# A nanobody against a cupin domain: reading the interface

## The target and its site

The target is a cupin domain-containing protein from Nitrososphaerota, and cupins are compact β-barrel proteins. The binder is a nanobody. Every structure and every outcome below is computed: the changes in binding are predictions, and none has been measured.

Target sequence: MGVKVWRWGSKEWKDVDEGIRRKVVATVEGCMIAVYEIKKGAKVPMHNHPEMQMGVIIEGKGMFRTGGGDVTLVKGDSYSLDSGEYHEFEALEDCIVVDLFIPAREDFKKEVKEPDLII

Starting nanobody: QVQLVESGGGLVQAGGSLRLSCAASGRTSDIVSMGWFRQAPGKERDIVAAILRVNDKTYYADSVKGRFTISRDNAKNTVYLQMNSLKPEDTAVYYCNAQRRDSNSVPGIHSWGQGTQVTVSS

Here is the predicted structure of the unmutated complex.
Amino acid sequence: MGVKVWRWGSKEWKDVDEGIRRKVVATVEGCMIAVYEIKKGAKVPMHNHPEMQMGVIIEGKGMFRTGGGDVTLVKGDSYSLDSGEYHEFEALEDCIVVDLFIPAREDFKKEVKEPDLII
Amino acid sequence: QVQLVESGGGLVQAGGSLRLSCAASGRTSDIVSMGWFRQAPGKERDIVAAILRVNDKTYYADSVKGRFTISRDNAKNTVYLQMNSLKPEDTAVYYCNAQRRDSNSVPGIHSWGQGTQVTVSS
């Protein structure tokens, strides 16, 4: 019982592609939060994964490209991608994006540590 | 580390059907998704259809929904694309794709086949 806290400053960035880095912020059973910094012009190529993904653009402007069309997202916009949905993202400006994965990405779990504080 | 071999392309009249197959070999246990992309002359390579390994959930581009069906033979790590009601705009080189998970790469590790030509005459 209580609040589990993961301090922002205690997490390390991981470079995961040219101009793209990730910080896996927190995880619980059933979901995971990660933050991406994506430099202007960097692109996450078309891919999918079994985890559902919701996200919000915290800073910047980006383009999602899917098999059904493209959409530009700006600061404050949210999005969701169902399990298996193919998607590509291109940063049109430097972006900070917060993503929620449901369920938690098993392949990212070693990037997140135990909570810094449990009250 | 994953090899993909496509077959089944060819020339067909509009309204006809073709079935593509793609057999995966090598390090196949890490594959999370297999599917098909296509590239028409002068165009970028676009997703057509995909199937997830874990639960067989399928994905289709809007332009092919209702006409194309992707399926899988788990015993052989082979995926199939049944293409019905073909149109001239379906003319392209079709590439098999397999995604393997890699936490060091946002899109994961992608393997591609050599491509098979599909030509739909009017």

The site combines three surfaces. One is a loop running from P45 to E51, with M46, H47, N48, H49 and P50 between. Another is the G67/G68 turn with the neighboring stretch S83 to Y86. The third is made of strand residues K14 to D17, I20, R22, Y36 and V44, bordered by D107, F108 and E111 on a helix.

In the starting model, the binder's framework residues F37 and I47 lie against the target's M46 and Y86. CDR2 covers P50, S83, G84 and Y86, while the long CDR3 reaches the strands and the helix.

## CDR3 at the helix and strands

The first mutant carries R101E. In the binder, R101 sits in CDR3 and forms salt bridges with the target's E51 and D107, although the target's R105 is also close. Carrying R101E, the binder is predicted to be impaired in binding relative to the best design so far, which stays the starting one. E101 has no reliably modelled position. The likely reason is charge: glutamate would repel the two acids that arginine attracts.

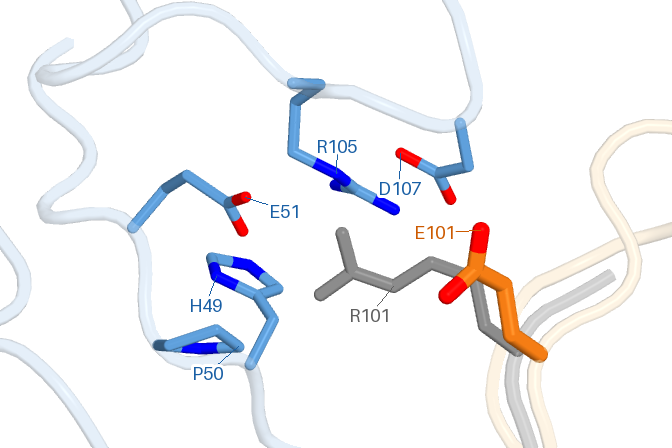
Close-up of R101E, with the old side chain in gray, the new one in orange and target residues H49, P50, E51, R105 and D107 in blue. In every panel, a dashed line is a polar contact in that particular model; the text goes by what most predictions agree on, which may be fewer bonds.

Next comes N55I+S103F. N55, in CDR2, only grazes the target's S83. S103, in CDR3, hydrogen-bonds to K14, uses its backbone to bond to R22, and rests against D107 and F108. Computed against the best design so far, the pair comes out negative for binding, and it is not kept. Neither new side chain is placed with confidence. Bulky phenylalanine may not fit where small serine did, but the two substitutions are not separated here.

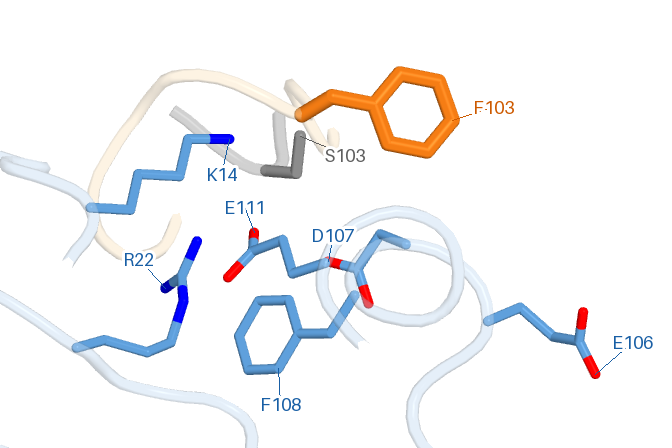
Close-up of S103F with target residues K14, R22, E106, D107, F108 and E111.

The next mutant is S105H+P107A, both in CDR3. S105 makes only slight contact with the target's V16, and P107 sits against P45 and H47. This mutant is thought to leave the binder far better able to bind the target, and it becomes the best design so far. A107 keeps the contacts with P45 and H47, H105 lightly touches V16 and D17, and the neighboring V106 now also reaches Y36. Smaller alanine may let the loop settle closer, but the gain belongs to the pair.

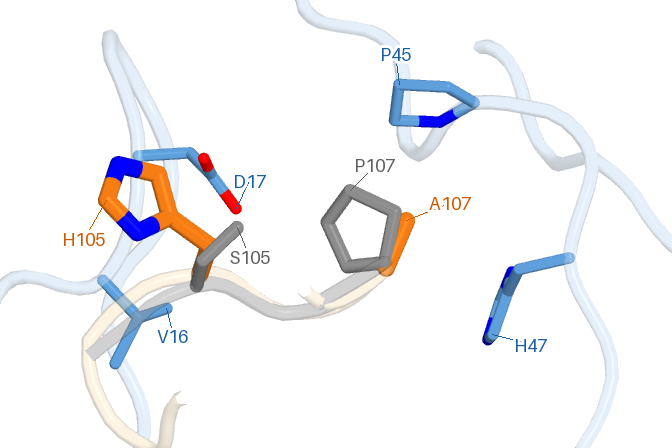
Close-up of S105H and P107A with target residues V16, D17, P45 and H47.

S103P returns to the serine that bonds to K14 and R22 and touches F108. Carrying S103P, the binder is predicted to be about unchanged in binding relative to the best design so far, which stays in place. P103 keeps the backbone bond to R22 but loses the contacts with K14 and F108. This suggests that those two contacts matter little on their own, and that a compact residue is tolerated here.

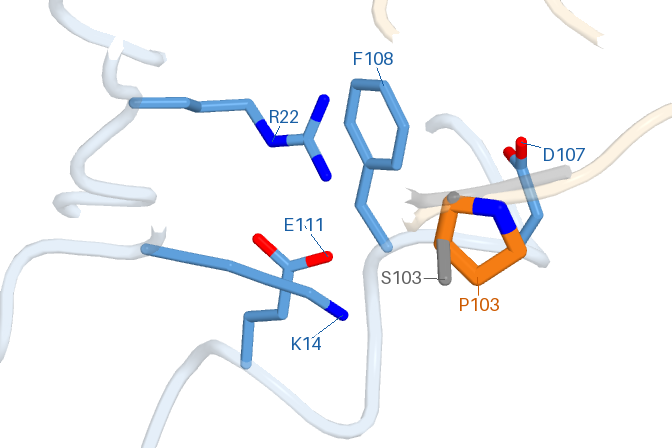
Close-up of S103P with target residues K14, R22, D107, F108 and E111.

R101N+N104V changes the arginine that pairs with E51 and D107, together with N104, which hydrogen-bonds to K14. Computed against the best design so far, this mutant is negative for binding and is set aside. N101 still touches D107 but has no salt bridge, while V104 only brushes D15, V16 and D17. Both substitutions remove polar or charged partners, a plausible cause, though their shares cannot be told apart.

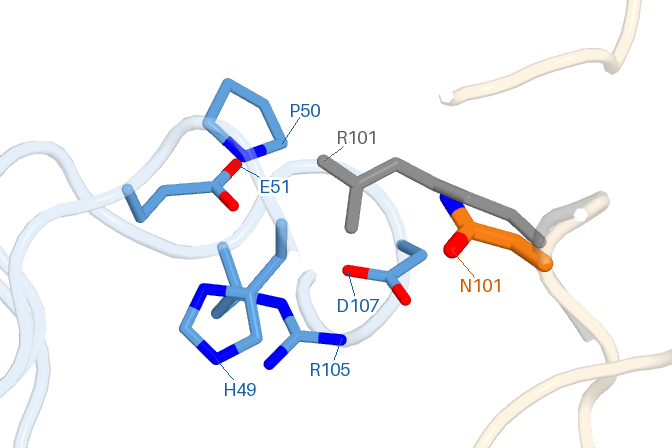
Close-up of R101N with target residues H49, P50, E51, R105 and D107.

H110F lies near the end of CDR3, where H110 makes light contact with the target's M46 and H47. The H110F mutant is thought to leave this binder better able to bind the target, and F110 is carried forward. The phenylalanine now sits firmly against H47. A larger, less polar aromatic ring probably suits this histidine and its nonpolar neighbors better.

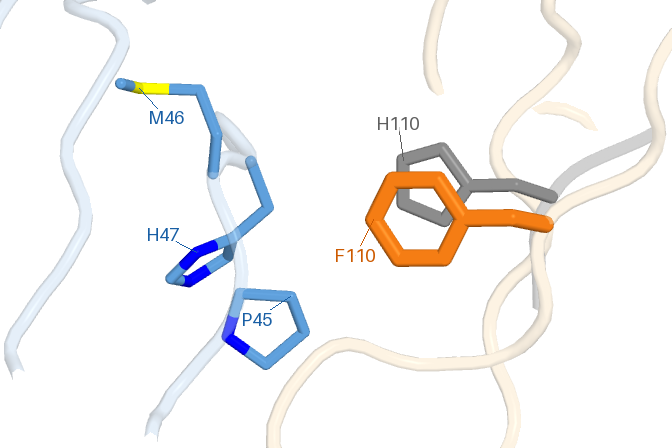
Close-up of H110F with target residues P45, M46 and H47.

## Both loops, from the S83 edge to the strands

N55D changes the CDR2 residue that grazes S83. Carrying N55D, the binder is predicted to be about as good at binding as the best design so far, and the substitution is not adopted. D55 has no lasting contact with the target, while F110 gains one with P45. A residue that touches so little has little to lose, which would explain the flat result.

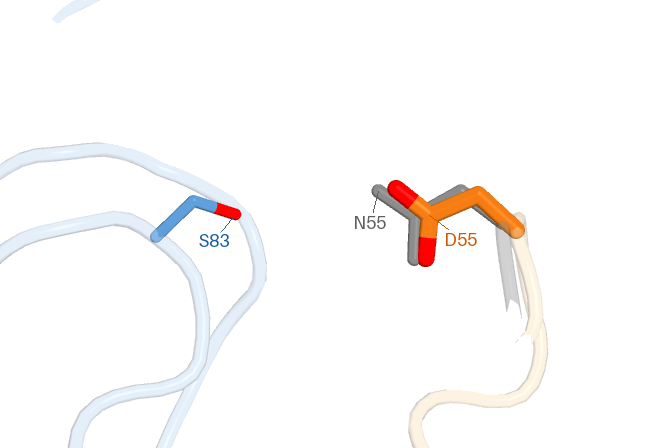
Close-up of N55D with target residue S83.

S103F+V106F puts two phenylalanines in CDR3. S103 has the contacts already described. V106 is buried among the target's V16, I20, Y36 and V44, and its backbone bonds to V16 and D17. Computed against the best design so far, the outcome is strongly negative for binding, and the best design stands. Neither phenylalanine has a dependable modelled position. Excess bulk in a close-fitting region is the likely problem, without showing which residue does more harm.

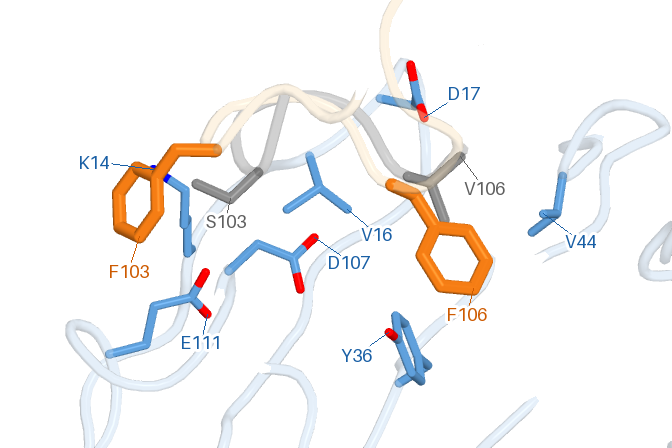
Close-up of S103F and V106F with target residues K14, V16, D17, Y36, V44, D107 and E111.

K57R+Y59M is in and beside CDR2. The side chain of K57 bonds to the backbone of S83; that of Y59 bonds to the backbone of G67 and lies against E85 and Y86. The double mutant is thought to leave this binder less able to bind the target, so it is dropped. R57 keeps the contacts of K57, and M59 still touches E85 and Y86 but cannot replace the bond to G67. The lost hydroxyl is a reasonable suspect, not a proven one. D62 gains a backbone bond to G67, while V106 loses its own to V16.

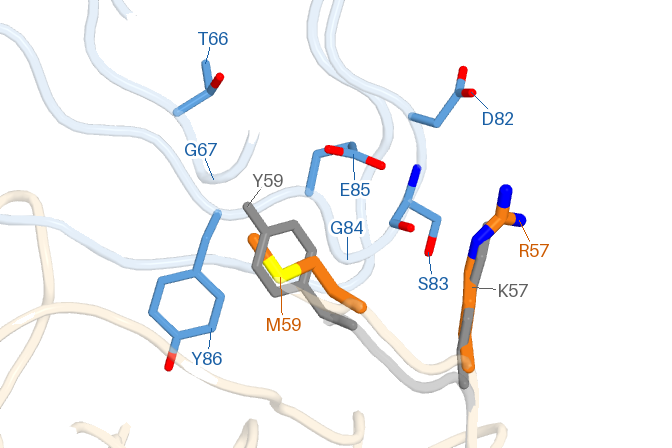
Close-up of K57R and Y59M with target residues T66, G67, D82, S83, G84, E85 and Y86.

S103Q swaps the same small serine for a longer polar residue. Carrying S103Q, the binder is predicted to be impaired in binding relative to the best design so far, which remains. Q103 bonds to K14 through its backbone but loses R22 and F108. Nearby, N104 loses its bond to K14 and H105 its bond to D17. Since compact proline is tolerated here, the added length of glutamine may be what disturbs the loop.

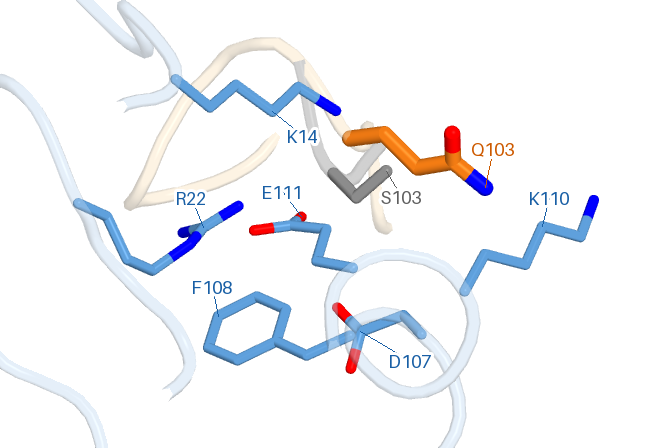
Close-up of S103Q with target residues K14, R22, D107, F108, K110 and E111.

## CDR2 over Y86 and P50

A50G removes a methyl group that rests on the target's Y86. Computed against the best design so far, A50G is strongly positive for binding, and G50 is carried forward. G50 only skims Y86, while D62 gains a backbone bond to G67 and F110 a contact with P45. Those same gains appear in mutants that are not predicted to bind better, so the contacts do not explain the size of this effect. Relief of crowding is possible.

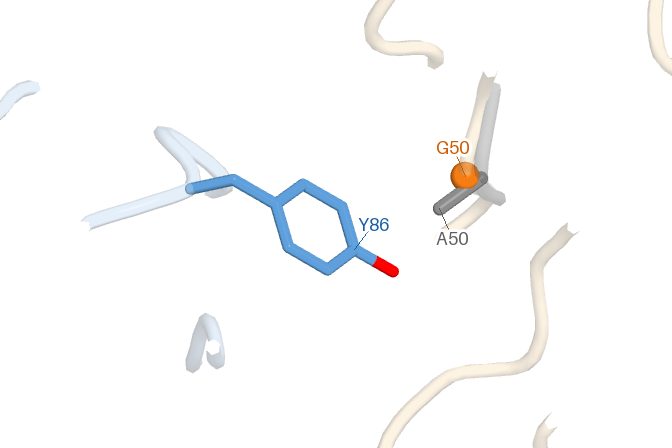
Close-up of A50G with target residue Y86.

L52Y replaces a leucine that covers H49, P50 and G84. The L52Y mutant is thought to leave this binder far less able to bind the target, and the best design is retained. Y52 touches N48, P50 and G84, but F37 loses M46 and Y86, and V54 loses P50. New polar contacts appear, including a salt bridge from D46 to R65, yet they do not compensate. The larger tyrosine probably pushes its neighbors out of place.

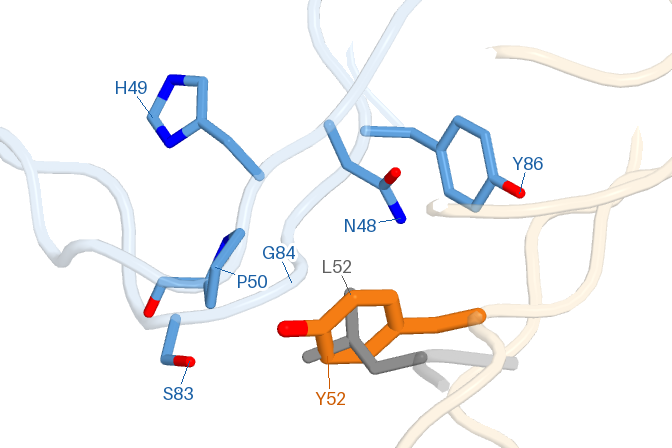
Close-up of L52Y with target residues N48, H49, P50, S83, G84 and Y86.

## CDR3 between H47 and V16

Q99Y+V106L alters two CDR3 positions. Q99 lies against H47 and its side chain bonds to the backbone of N48; V106 fills the pocket described above. Carrying both, the binder is predicted to be far worse in binding than the best design so far, which is kept. Y99 only brushes H47, N48 and R105, and L106 keeps most contacts but loses V16. Loss of the polar bond to N48 may contribute, but the pair hides each share.

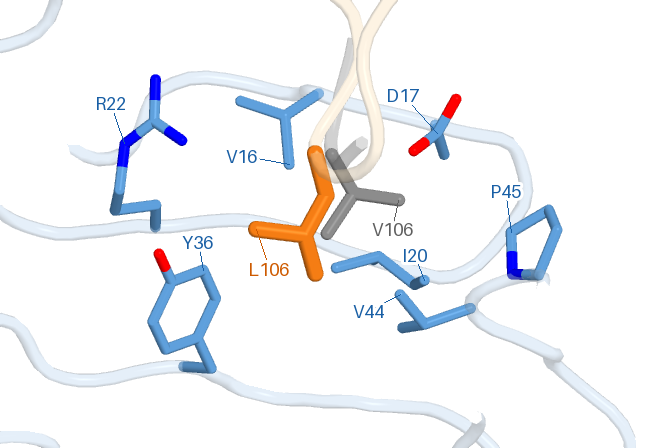
Close-up of V106L with target residues V16, D17, I20, R22, Y36, V44 and P45.

Q99N+H105K pairs a shorter amide at 99 with a charge at 105, where H105 hydrogen-bonds to D17. Computed against the best design so far, it is negative for binding and goes no further. K105 forms a salt bridge with D17, but N99 barely reaches H47 and N48. The shorter side chain may be too short for the bond to N48, a loss the new salt bridge does not appear to offset.

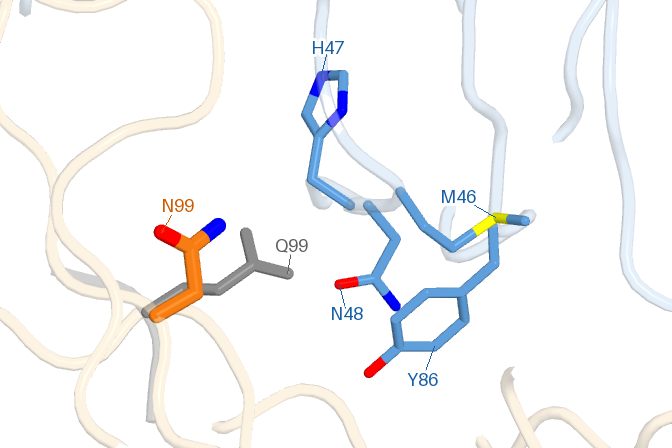
Close-up of Q99N with target residues M46, H47, N48 and Y86.

## CDR2 beside P50 and E85

L52N+Y59K changes the leucine over P50 and the tyrosine that bonds to G67. The mutant is thought to leave this binder far less able to bind the target, and it is rejected. N52 scarcely touches H49 and P50. K59 gains a salt bridge with E85 but loses the bond to G67, and F37 no longer meets Y86. Polar asparagine is a poor stand-in for leucine against proline, though lysine may share the blame.

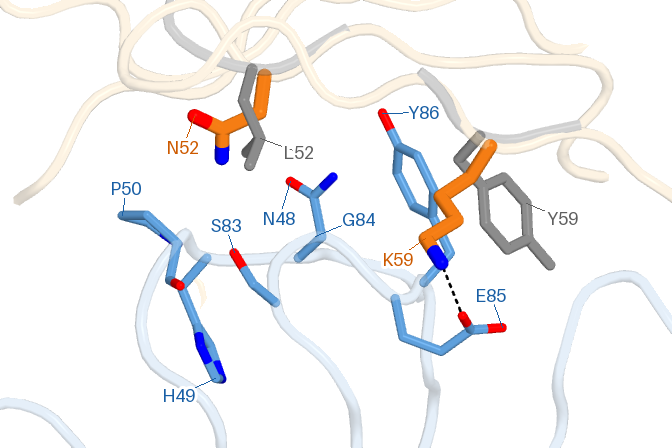
Close-up of L52N and Y59K with target residues N48, H49, P50, S83, G84, E85 and Y86.

## What this target wants from a binder

The overall best design carries A50G+S105H+P107A+H110F and is predicted to bind far better than the starting nanobody.

Final nanobody: QVQLVESGGGLVQAGGSLRLSCAASGRTSDIVSMGWFRQAPGKERDIVAGILRVNDKTYYADSVKGRFTISRDNAKNTVYLQMNSLKPEDTAVYYCNAQRRDSNHVAGIFSWGQGTQVTVSS

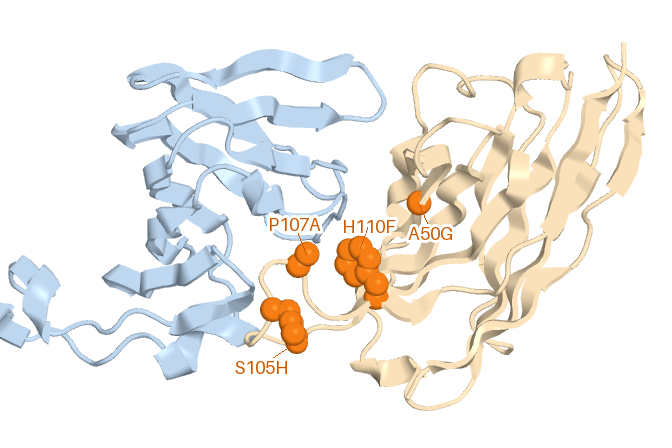
The whole final complex, with the target in pale blue, the binder in pale orange and the side chains that differ from the start as orange spheres.

The predictions favor a positive charge at 101, facing E51 and D107, and a nonpolar aromatic at 110, against P45 and H47. At 52 they favor leucine over P50; both the larger tyrosine and the polar asparagine come with large predicted losses, the latter alongside Y59K. Glycine is favored at 50, for reasons the contacts leave open.

Position 103 appears to want a compact residue: serine and proline are about equal, glutamine is worse, and phenylalanine appears only in losing pairs. V106, Q99 and Y59 are best left alone, though every change there came with another. Histidine at 105 and alanine at 107 are supported only together. Position 55 offers little leverage.

What to avoid is extra bulk in the close-fitting parts of CDR3, reversed charge near the acids, and trading a well-placed contact for a new salt bridge.